Substitutions in a nanobody designed against DsrE

The target is the sulfur reduction protein DsrE from Sulfobacillus, possibly one domain of it: MAKLLVLIVSGPNDPAKVKAGLGFSIVSQQSEQVDDVKICFFADGVEVLAPGAIQPFESLIHKVQELGIFTMACQLHAEQKHLDDVIRKEQPTIDLHYVGEDLVKALTEGYQFVSF

The starting nanobody is: QVQLVETGGGLVQPGGSLRLSCTASGFTVIDYLMTWYRQAPGKQRELVAVIYRGDGDTNYTDSVRGRFTISRDNTKNMVYLQMNSLKPEDTAVYYCNVQGYISWGQGTQVTVSS

In silico complex, binder last:
Amino acid sequence: MAKLLVLIVSGPNDPAKVKAGLGFSIVSQQSEQVDDVKICFFADGVEVLAPGAIQPFESLIHKVQELGIFTMACQLHAEQKHLDDVIRKEQPTIDLHYVGEDLVKALTEGYQFVSF
Amino acid sequence: QVQLVETGGGLVQPGGSLRLSCTASGFTVIDYLMTWYRQAPGKQRELVAVIYRGDGDTNYTDSVRGRFTISRDNTKNMVYLQMNSLKPEDTAVYYCNVQGYISWGQGTQVTVSS
Repeated sequence: MAKLLVLIVSGPNDPAKVKAGLGFSIVSQQSEQVDDVKICFFADGVEVLAPGAIQPFESLIHKVQELGIFTMACQLHAEQKHLDDVIRKEQPTIDLHYVGEDLVKALTEGYQFVSF
Repeated sequence: QVQLVETGGGLVQPGGSLRLSCTASGFTVIDYLMTWYRQAPGKQRELVAVIYRGDGDTNYTDSVRGRFTISRDNTKNMVYLQMNSLKPEDTAVYYCNVQGYISWGQGTQVTVSS
């Protein structure tokens, strides 16, 4: 059975790619052919979670959370963009963390990476 | 097998305190975002508190901020919710949860009544 890690690297200025990544995560989580789905907002993708940018994606993010999809965001990139405090406050159930070791661990555990 | 068991609920007067416990098995609580949710009769389940993995930073819904404290004991693999200054509107079934787990246990009933 497949294990999937979806990297959202596109920011809110490319909403089609962001929506595609979230939508694929949802479809994959509901598939009997996929054992696990993880999402990581990475690089410019962390900007999606900011209060002024999140609105086009809110229904998809709510669905991701309703399905229990493990969803993390890179704390380092959020700090570099000065978004870490507001993301933690406004998106409390997104796991904002230093994710480098998590991504390496996912590779060693056989997760297939797909970036958007 | 992931398993979460909530205990510590009960009947308490307004202004009182309770401490809820969540016993976790099948995973290590420090490695995951852990949450408390509650569901009052006829209402949707709502977020109460979050404890983030690693250094244990926390967050709370506005209605409980300053009154409730989420914490964990990594040696016992447990998560706690200390509830102070309880109000009738805190009456609900309380559930702990781990990110990536879609099943809910039985929860623990908290009733705040004069």

The site centers on the target's 91–94 loop and the strand residues Phe70, Thr71, Asp95 and His97, flanked by Arg88, Asp102 and a turn at Gly68. The nanobody's CDR2 lies across Arg88, Pro92 and Asp95, CDR1 meets Phe70, Thr93 and Asp95, and CDR3 runs past Gly68 and Thr71. Numbering is sequential along each chain, with no antibody scheme. All structures and changes in binding here are predictions, not measurements. Each mutant is compared with its parent, the best design up to that point.

The first mutant is Leu33→Val/Tyr52→Arg. Leu33 rests against the target's Thr93 and Asp95, while Tyr52 lies against Arg88 and Pro92 and hydrogen-bonds to the proline's backbone. Predicted affinity falls sharply, and no reliable pose emerges. Valine may be too short to reach the target, though either substitution could be responsible.

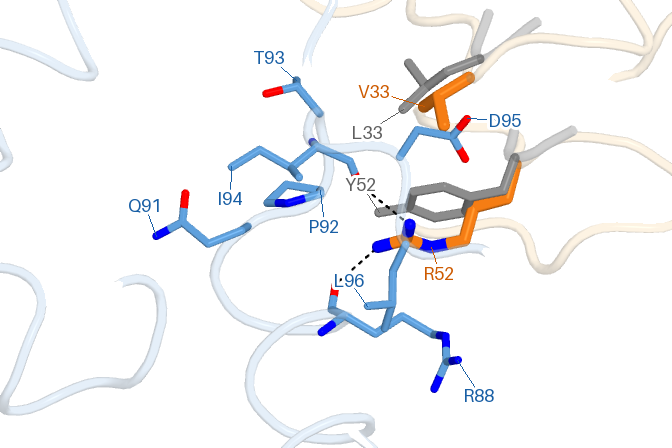
Leu33→Val/Tyr52→Arg near the target's Arg88, Pro92, Thr93 and Asp95, with old side chains gray, new ones orange and target residues blue. Each close-up shows one of several predicted models, with close polar atoms joined by dashes; the discussion ignores those that don't recur across predictions.

Tyr52→Arg/Tyr101→Asn pairs the same arginine with replacement of a tyrosine that only grazes the target's Gly68. This is predicted to strengthen binding, and it becomes the parent. Arg52 hydrogen-bonds to the target backbone at Arg88, Gln91, Pro92 and Ile94, whereas Asn101 makes no steady contact. Guanidinium suits exposed carbonyls, which may offset the like charge of Arg88. The result also makes Val33 the likelier culprit before.

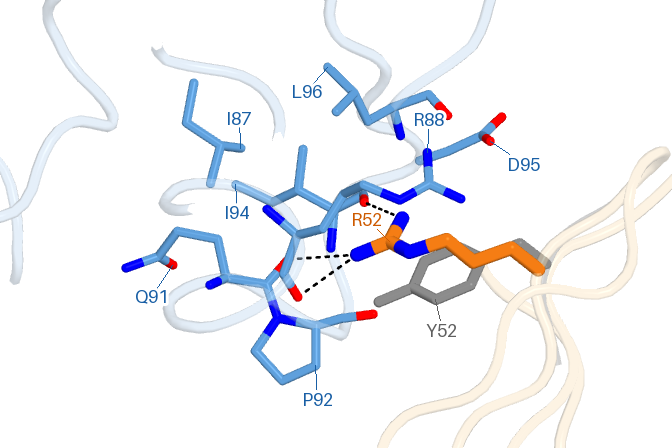
Tyr52→Arg beside the target's Arg88, Gln91, Pro92 and Ile94.

Gln99→Asn shortens a side chain that touches the target's Phe70 and hydrogen-bonds to the backbone of Thr71 and Thr93. The mutant is a better predicted binder and is carried forward. Asn99 keeps the Phe70 contact and the Thr71 bond but gives up Thr93. The contacts do not explain the gain, though a shorter amide may be cheaper to hold in place.

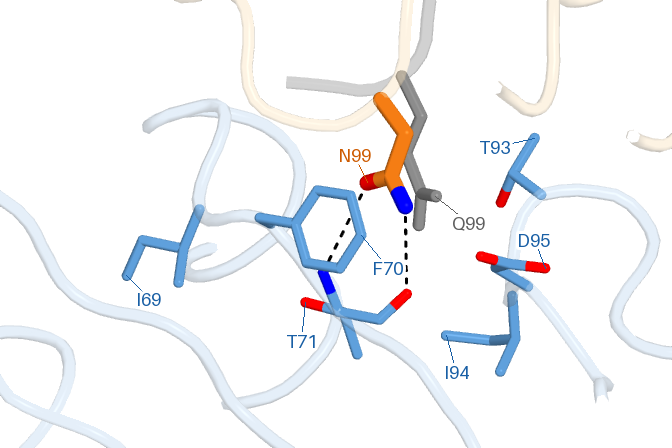
Gln99→Asn with the target's Phe70, Thr71 and Thr93.

In Val50→Leu/Gly100→Glu, the valine sits against the target's Pro92 and the glycine skims residues 68–70. The pair is predicted to be severely damaging, and the complex can no longer be placed with confidence. Both substitutions add bulk, so crowding at either position is plausible.

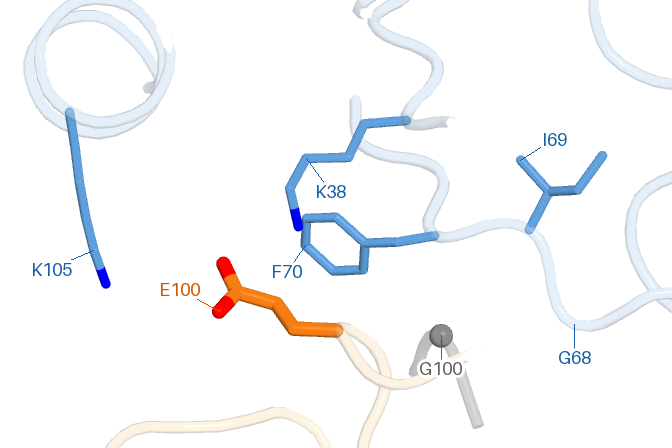
Gly100→Glu near the target's Gly68, Ile69 and Phe70.

Next comes Asp57→Glu/Asn59→Tyr/Ile102→Ser. Asp57 forms a salt bridge with the target's Arg88, Asn59 bonds to that residue's backbone and touches Pro92, and Ile102 contacts Gly68. The combination is computed to be favorable and becomes the parent. Glu57 keeps the bridge, Tyr59 lies against Pro92 without the hydrogen bond, and Ser102 only brushes the target. Aromatic rings pair well with proline, but the credit cannot be divided.

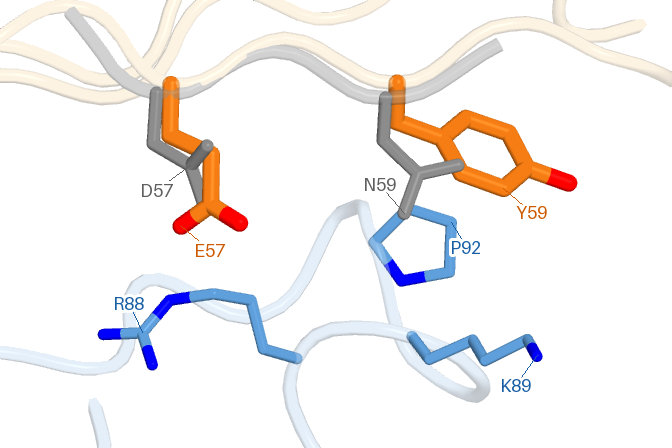
Asp57→Glu and Asn59→Tyr with the target's Arg88, Lys89 and Pro92.

Arg52→Tyr/Glu57→Phe/Asn99→Met replaces the side chains that bond to the target's backbone at Arg88 and Ile94, pair with Arg88's charge, and bond to Thr71, respectively. It is a far poorer predicted binder. Tyr52 finds backbone bonds of its own and the binder's Asp55 takes over the pairing with Arg88, but Phe57 and Met99 offer only nonpolar contact. Losing their predecessors' polar interactions probably contributes.

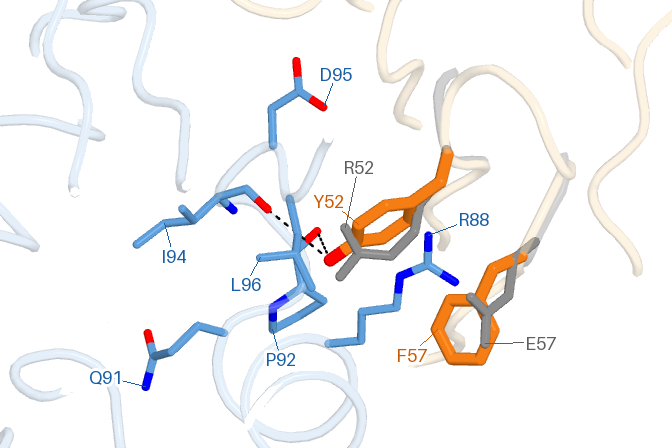
Arg52→Tyr and Glu57→Phe near the target's Arg88, Pro92, Ile94 and Leu96.

Val50→Ile/Glu57→Asn/Tyr59→Thr alters the valine and tyrosine on the target's Pro92, along with the acid facing Arg88. Predicted affinity falls. Ile50 and Thr59 still touch the proline, and Ile50 also reaches Thr93, but Asn57 hardly meets Arg88 and Arg52 loses its bond to Ile94. The missing salt bridge is a reasonable suspect.

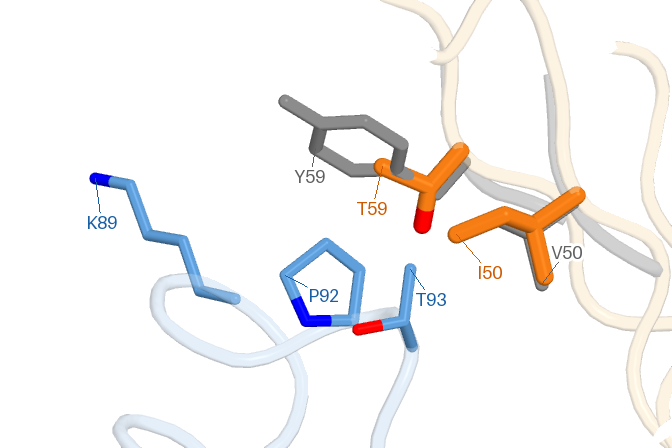
Val50→Ile and Tyr59→Thr beside the target's Pro92 and Thr93.

Asn99→Ala/Gly100→Ser changes the amide bonded to the target's Thr71 and the glycine alongside residues 68–70. This is predicted to weaken binding greatly. Ala99 still touches Phe70 but has no side-chain group to hydrogen-bond with, and Ser100 makes only glancing contacts. The lost bond, a less adaptable backbone, or both could account for it.

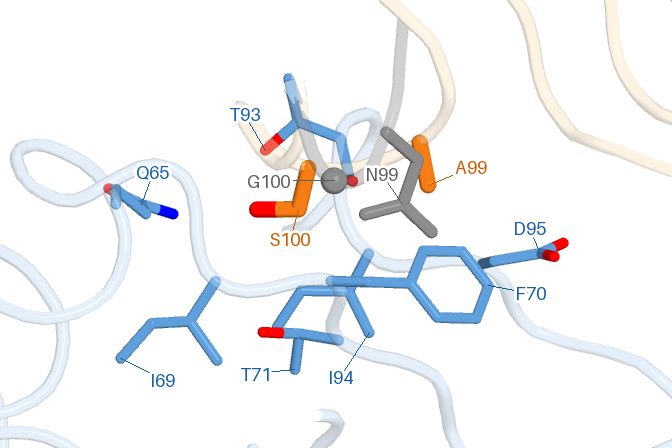
Asn99→Ala/Gly100→Ser near the target's Ile69, Phe70, Thr71 and Thr93.

In Gly54→Tyr/Glu57→Asp/Ser102→Ala, the glycine has no steady contact, the glutamate pairs with the target's Arg88, and the serine brushes Leu67 and Gly68. These substitutions are predicted to be tolerated, without a gain, so the parent stays. Tyr54 reaches His97, Asp57 keeps the salt bridge, and Ala102 remains peripheral. Either acid seems to serve at 57.

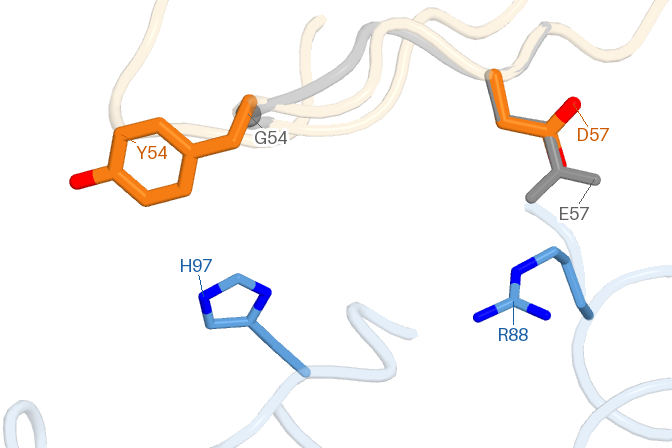
Gly54→Tyr and Glu57→Asp with the target's His97 and Arg88.

Val50→Tyr/Asn101→Gln enlarges the residue against the target's Pro92 and lengthens Asn101, whose backbone in this parent hydrogen-bonds to that of Gly68. The result is computed to be highly unfavorable, with no dependable pose. Glutamine could in principle make the same backbone bond, so suspicion falls on the large ring at 50.

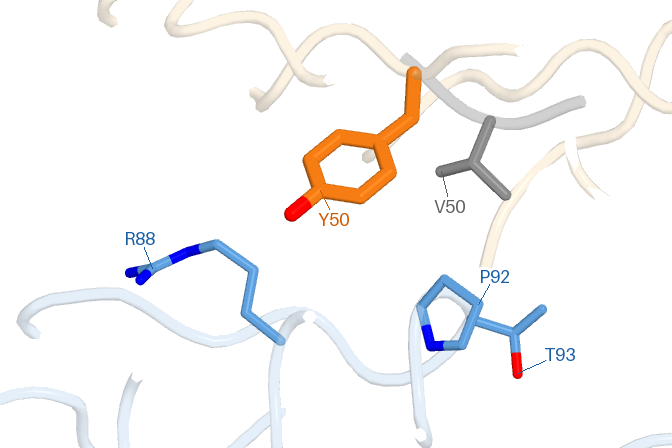
Val50→Tyr near the target's Arg88, Pro92 and Thr93.

Val50→Phe/Tyr59→Val/Asn99→Ser changes the valine and tyrosine at the target's Pro92 and the amide at Phe70 and Thr71. Predicted affinity drops steeply, and the model settles on no clear binding mode. Leucine, tyrosine and phenylalanine at 50 have each accompanied this result, while isoleucine kept a pose. That suggests room only for a compact, β-branched residue, although none was tested alone.

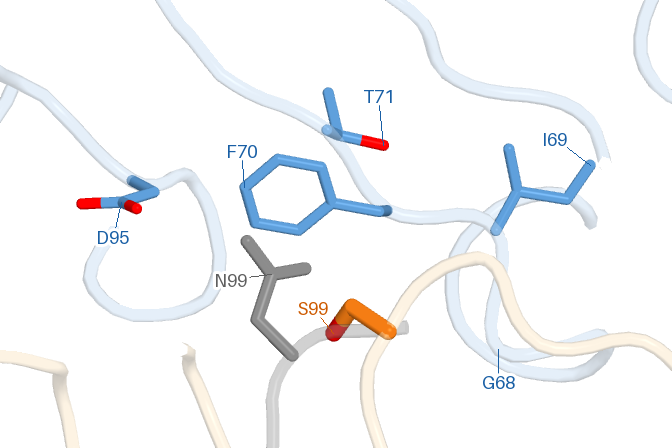
Asn99→Ser near the target's Phe70, Thr71 and Asp95.

Tyr32→His/Gly100→Asn replaces the ring lying against the target's Phe70 and the glycine skimming the same stretch. The mutant is a much poorer predicted binder. His32 loses steady contact, Asn100 touches the target only lightly, and Asn99 no longer bonds to Thr71. A side chain at 100 may displace CDR3, but the lost aromatic contact could matter as well.

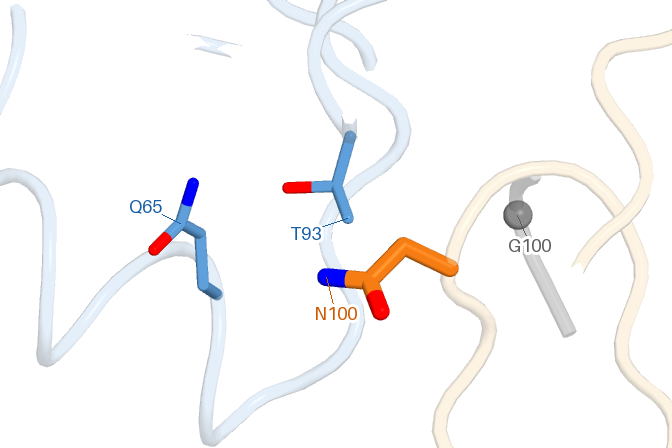
Gly100→Asn near the target's Gln65 and Thr93, with the old binder laid onto the new pose.

Arg52→Tyr/Asn101→Arg exchanges the arginine bonded to the target's backbone at Arg88 and Ile94, and the residue whose main chain bonds to Gly68. Predicted affinity is essentially unchanged, and the parent is kept. Tyr52 again lies against Arg88 and Pro92 and bonds to the proline's backbone, while Arg101 only grazes Gly68. Tyrosine thus appears workable at 52, so the earlier gain cannot be assigned to Arg52 alone.

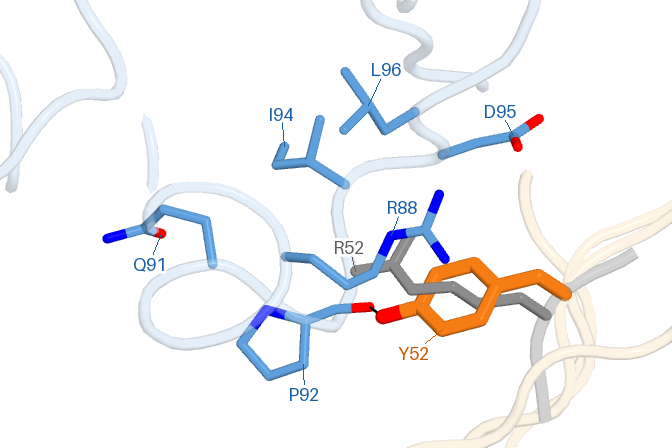
Arg52→Tyr with the target's Arg88, Pro92 and Ile94.

Arg53→Tyr replaces a side chain that lies against the target's Asp95 and His97 and forms salt bridges with Asp95 and Asp102. On its own, this substitution is predicted to weaken binding drastically. Tyr53 retains only the His97 contact. A neutral ring cannot balance the aspartates, so the positive charge is very likely what this patch needs.

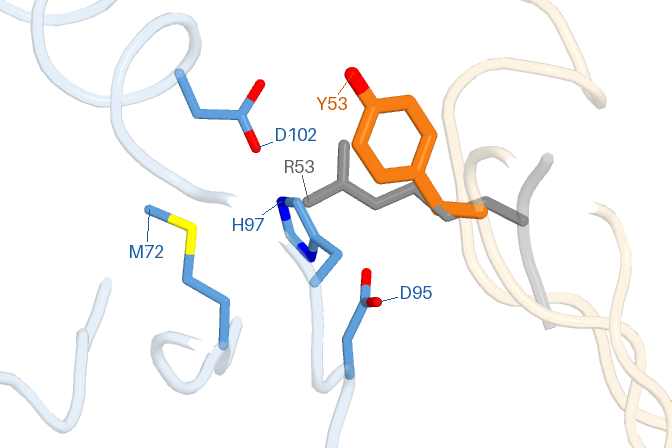
Arg53→Tyr near the target's Asp95, His97 and Asp102.

Tyr59→His puts a smaller ring where tyrosine meets the target's Pro92. The change is computed to be about neutral and is not carried forward. His59 keeps the proline contact, which suggests that tyrosine's hydroxyl and extra size contribute little.

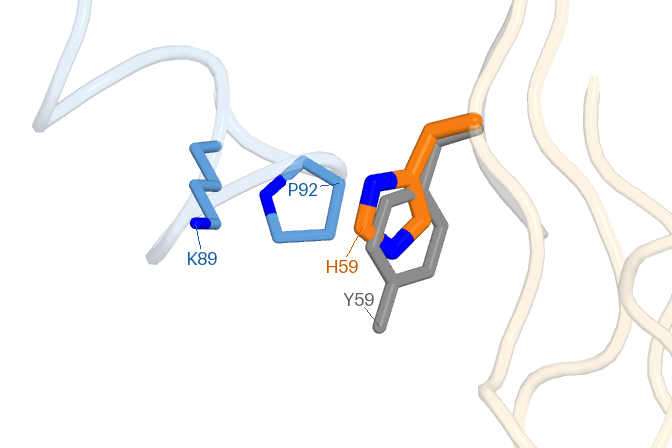
Tyr59→His beside the target's Lys89 and Pro92.

Arg52→Phe/Asn101→Thr again changes the residues bonded to the target's backbone at Arg88 and Ile94 and at Gly68. Predicted affinity falls. Thr101 preserves the Gly68 bond, while Phe52 lies against Arg88 and Pro92 without hydrogen bonding. Since tyrosine was tolerated here and differs only by a hydroxyl, a donor at 52 probably matters.

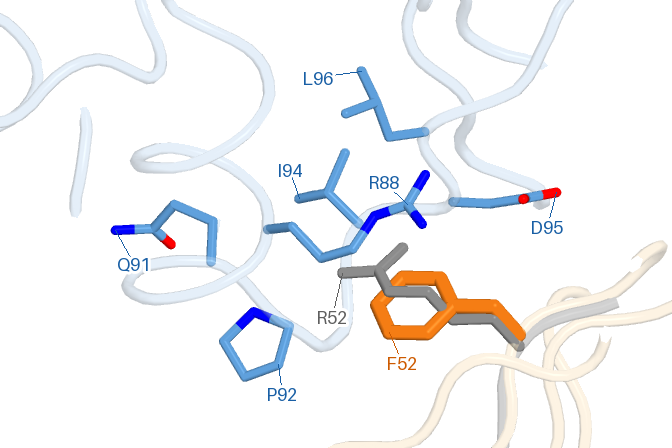
Arg52→Phe with the target's Arg88, Pro92 and Ile94.

Tyr32→Trp/Leu33→Asn/Arg52→Ile alters the contacts with the target's Phe70, with Thr93 and Asp95, and with the backbone at Arg88 and Ile94. This is predicted to be damaging. Trp32 stays on Phe70 and Asn33 bonds to the Pro92 backbone, but Ile52 scarcely reaches the target. The salt bridges to Arg88 and Asp102 vanish and the framework meets the target's His62, suggesting that the nanobody shifts as CDR2 loses its hold.

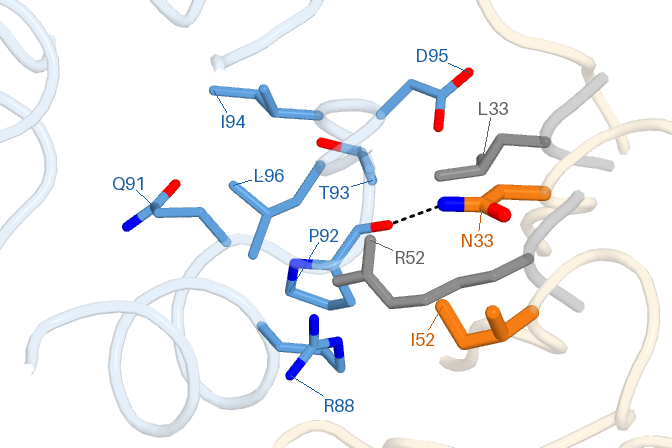
Leu33→Asn and Arg52→Ile near the target's Arg88, Pro92, Thr93 and Asp95.

The best design overall carries Tyr52→Arg/Asp57→Glu/Asn59→Tyr/Gln99→Asn/Tyr101→Asn/Ile102→Ser. It is a far better predicted binder than the start, with a confidently modelled interface.

Its sequence is: QVQLVETGGGLVQPGGSLRLSCTASGFTVIDYLMTWYRQAPGKQRELVAVIRRGDGETYYTDSVRGRFTISRDNTKNMVYLQMNSLKPEDTAVYYCNVNGNSSWGQGTQVTVSS

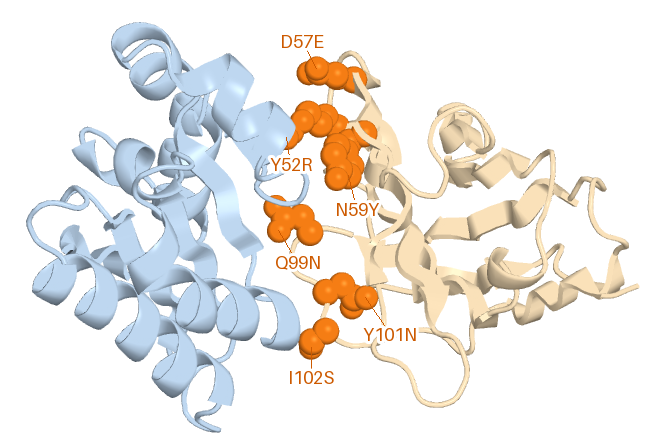
The final complex, with the target pale blue, the binder pale orange and side chains that differ from the start as orange spheres.

The predictions favor a binder that matches the target's charges and hydrogen-bonds to its exposed backbone. The clearest single-substitution evidence supports arginine at 53, facing the target's Asp95 and Asp102, and asparagine over glutamine at 99, beside Phe70 and Thr71. Combined substitutions point to an acid at 57 for Arg88, and to a donor at 52, arginine or tyrosine, for the backbone around Pro92 and Ile94.

Around these, the models favor compact valine at 50 and a tyrosine or histidine ring at 59 against the target's Pro92, leucine at 33 against Thr93 and Asp95, and a large aromatic at 32 against Phe70. Binder positions 54, 101 and 102 look more forgiving. The changes to avoid are loss of the charge at 53 and, on the less direct evidence of combinations, bulk at 50, a side chain in place of Gly100, and loss of the polar groups at 52, 57 or 99.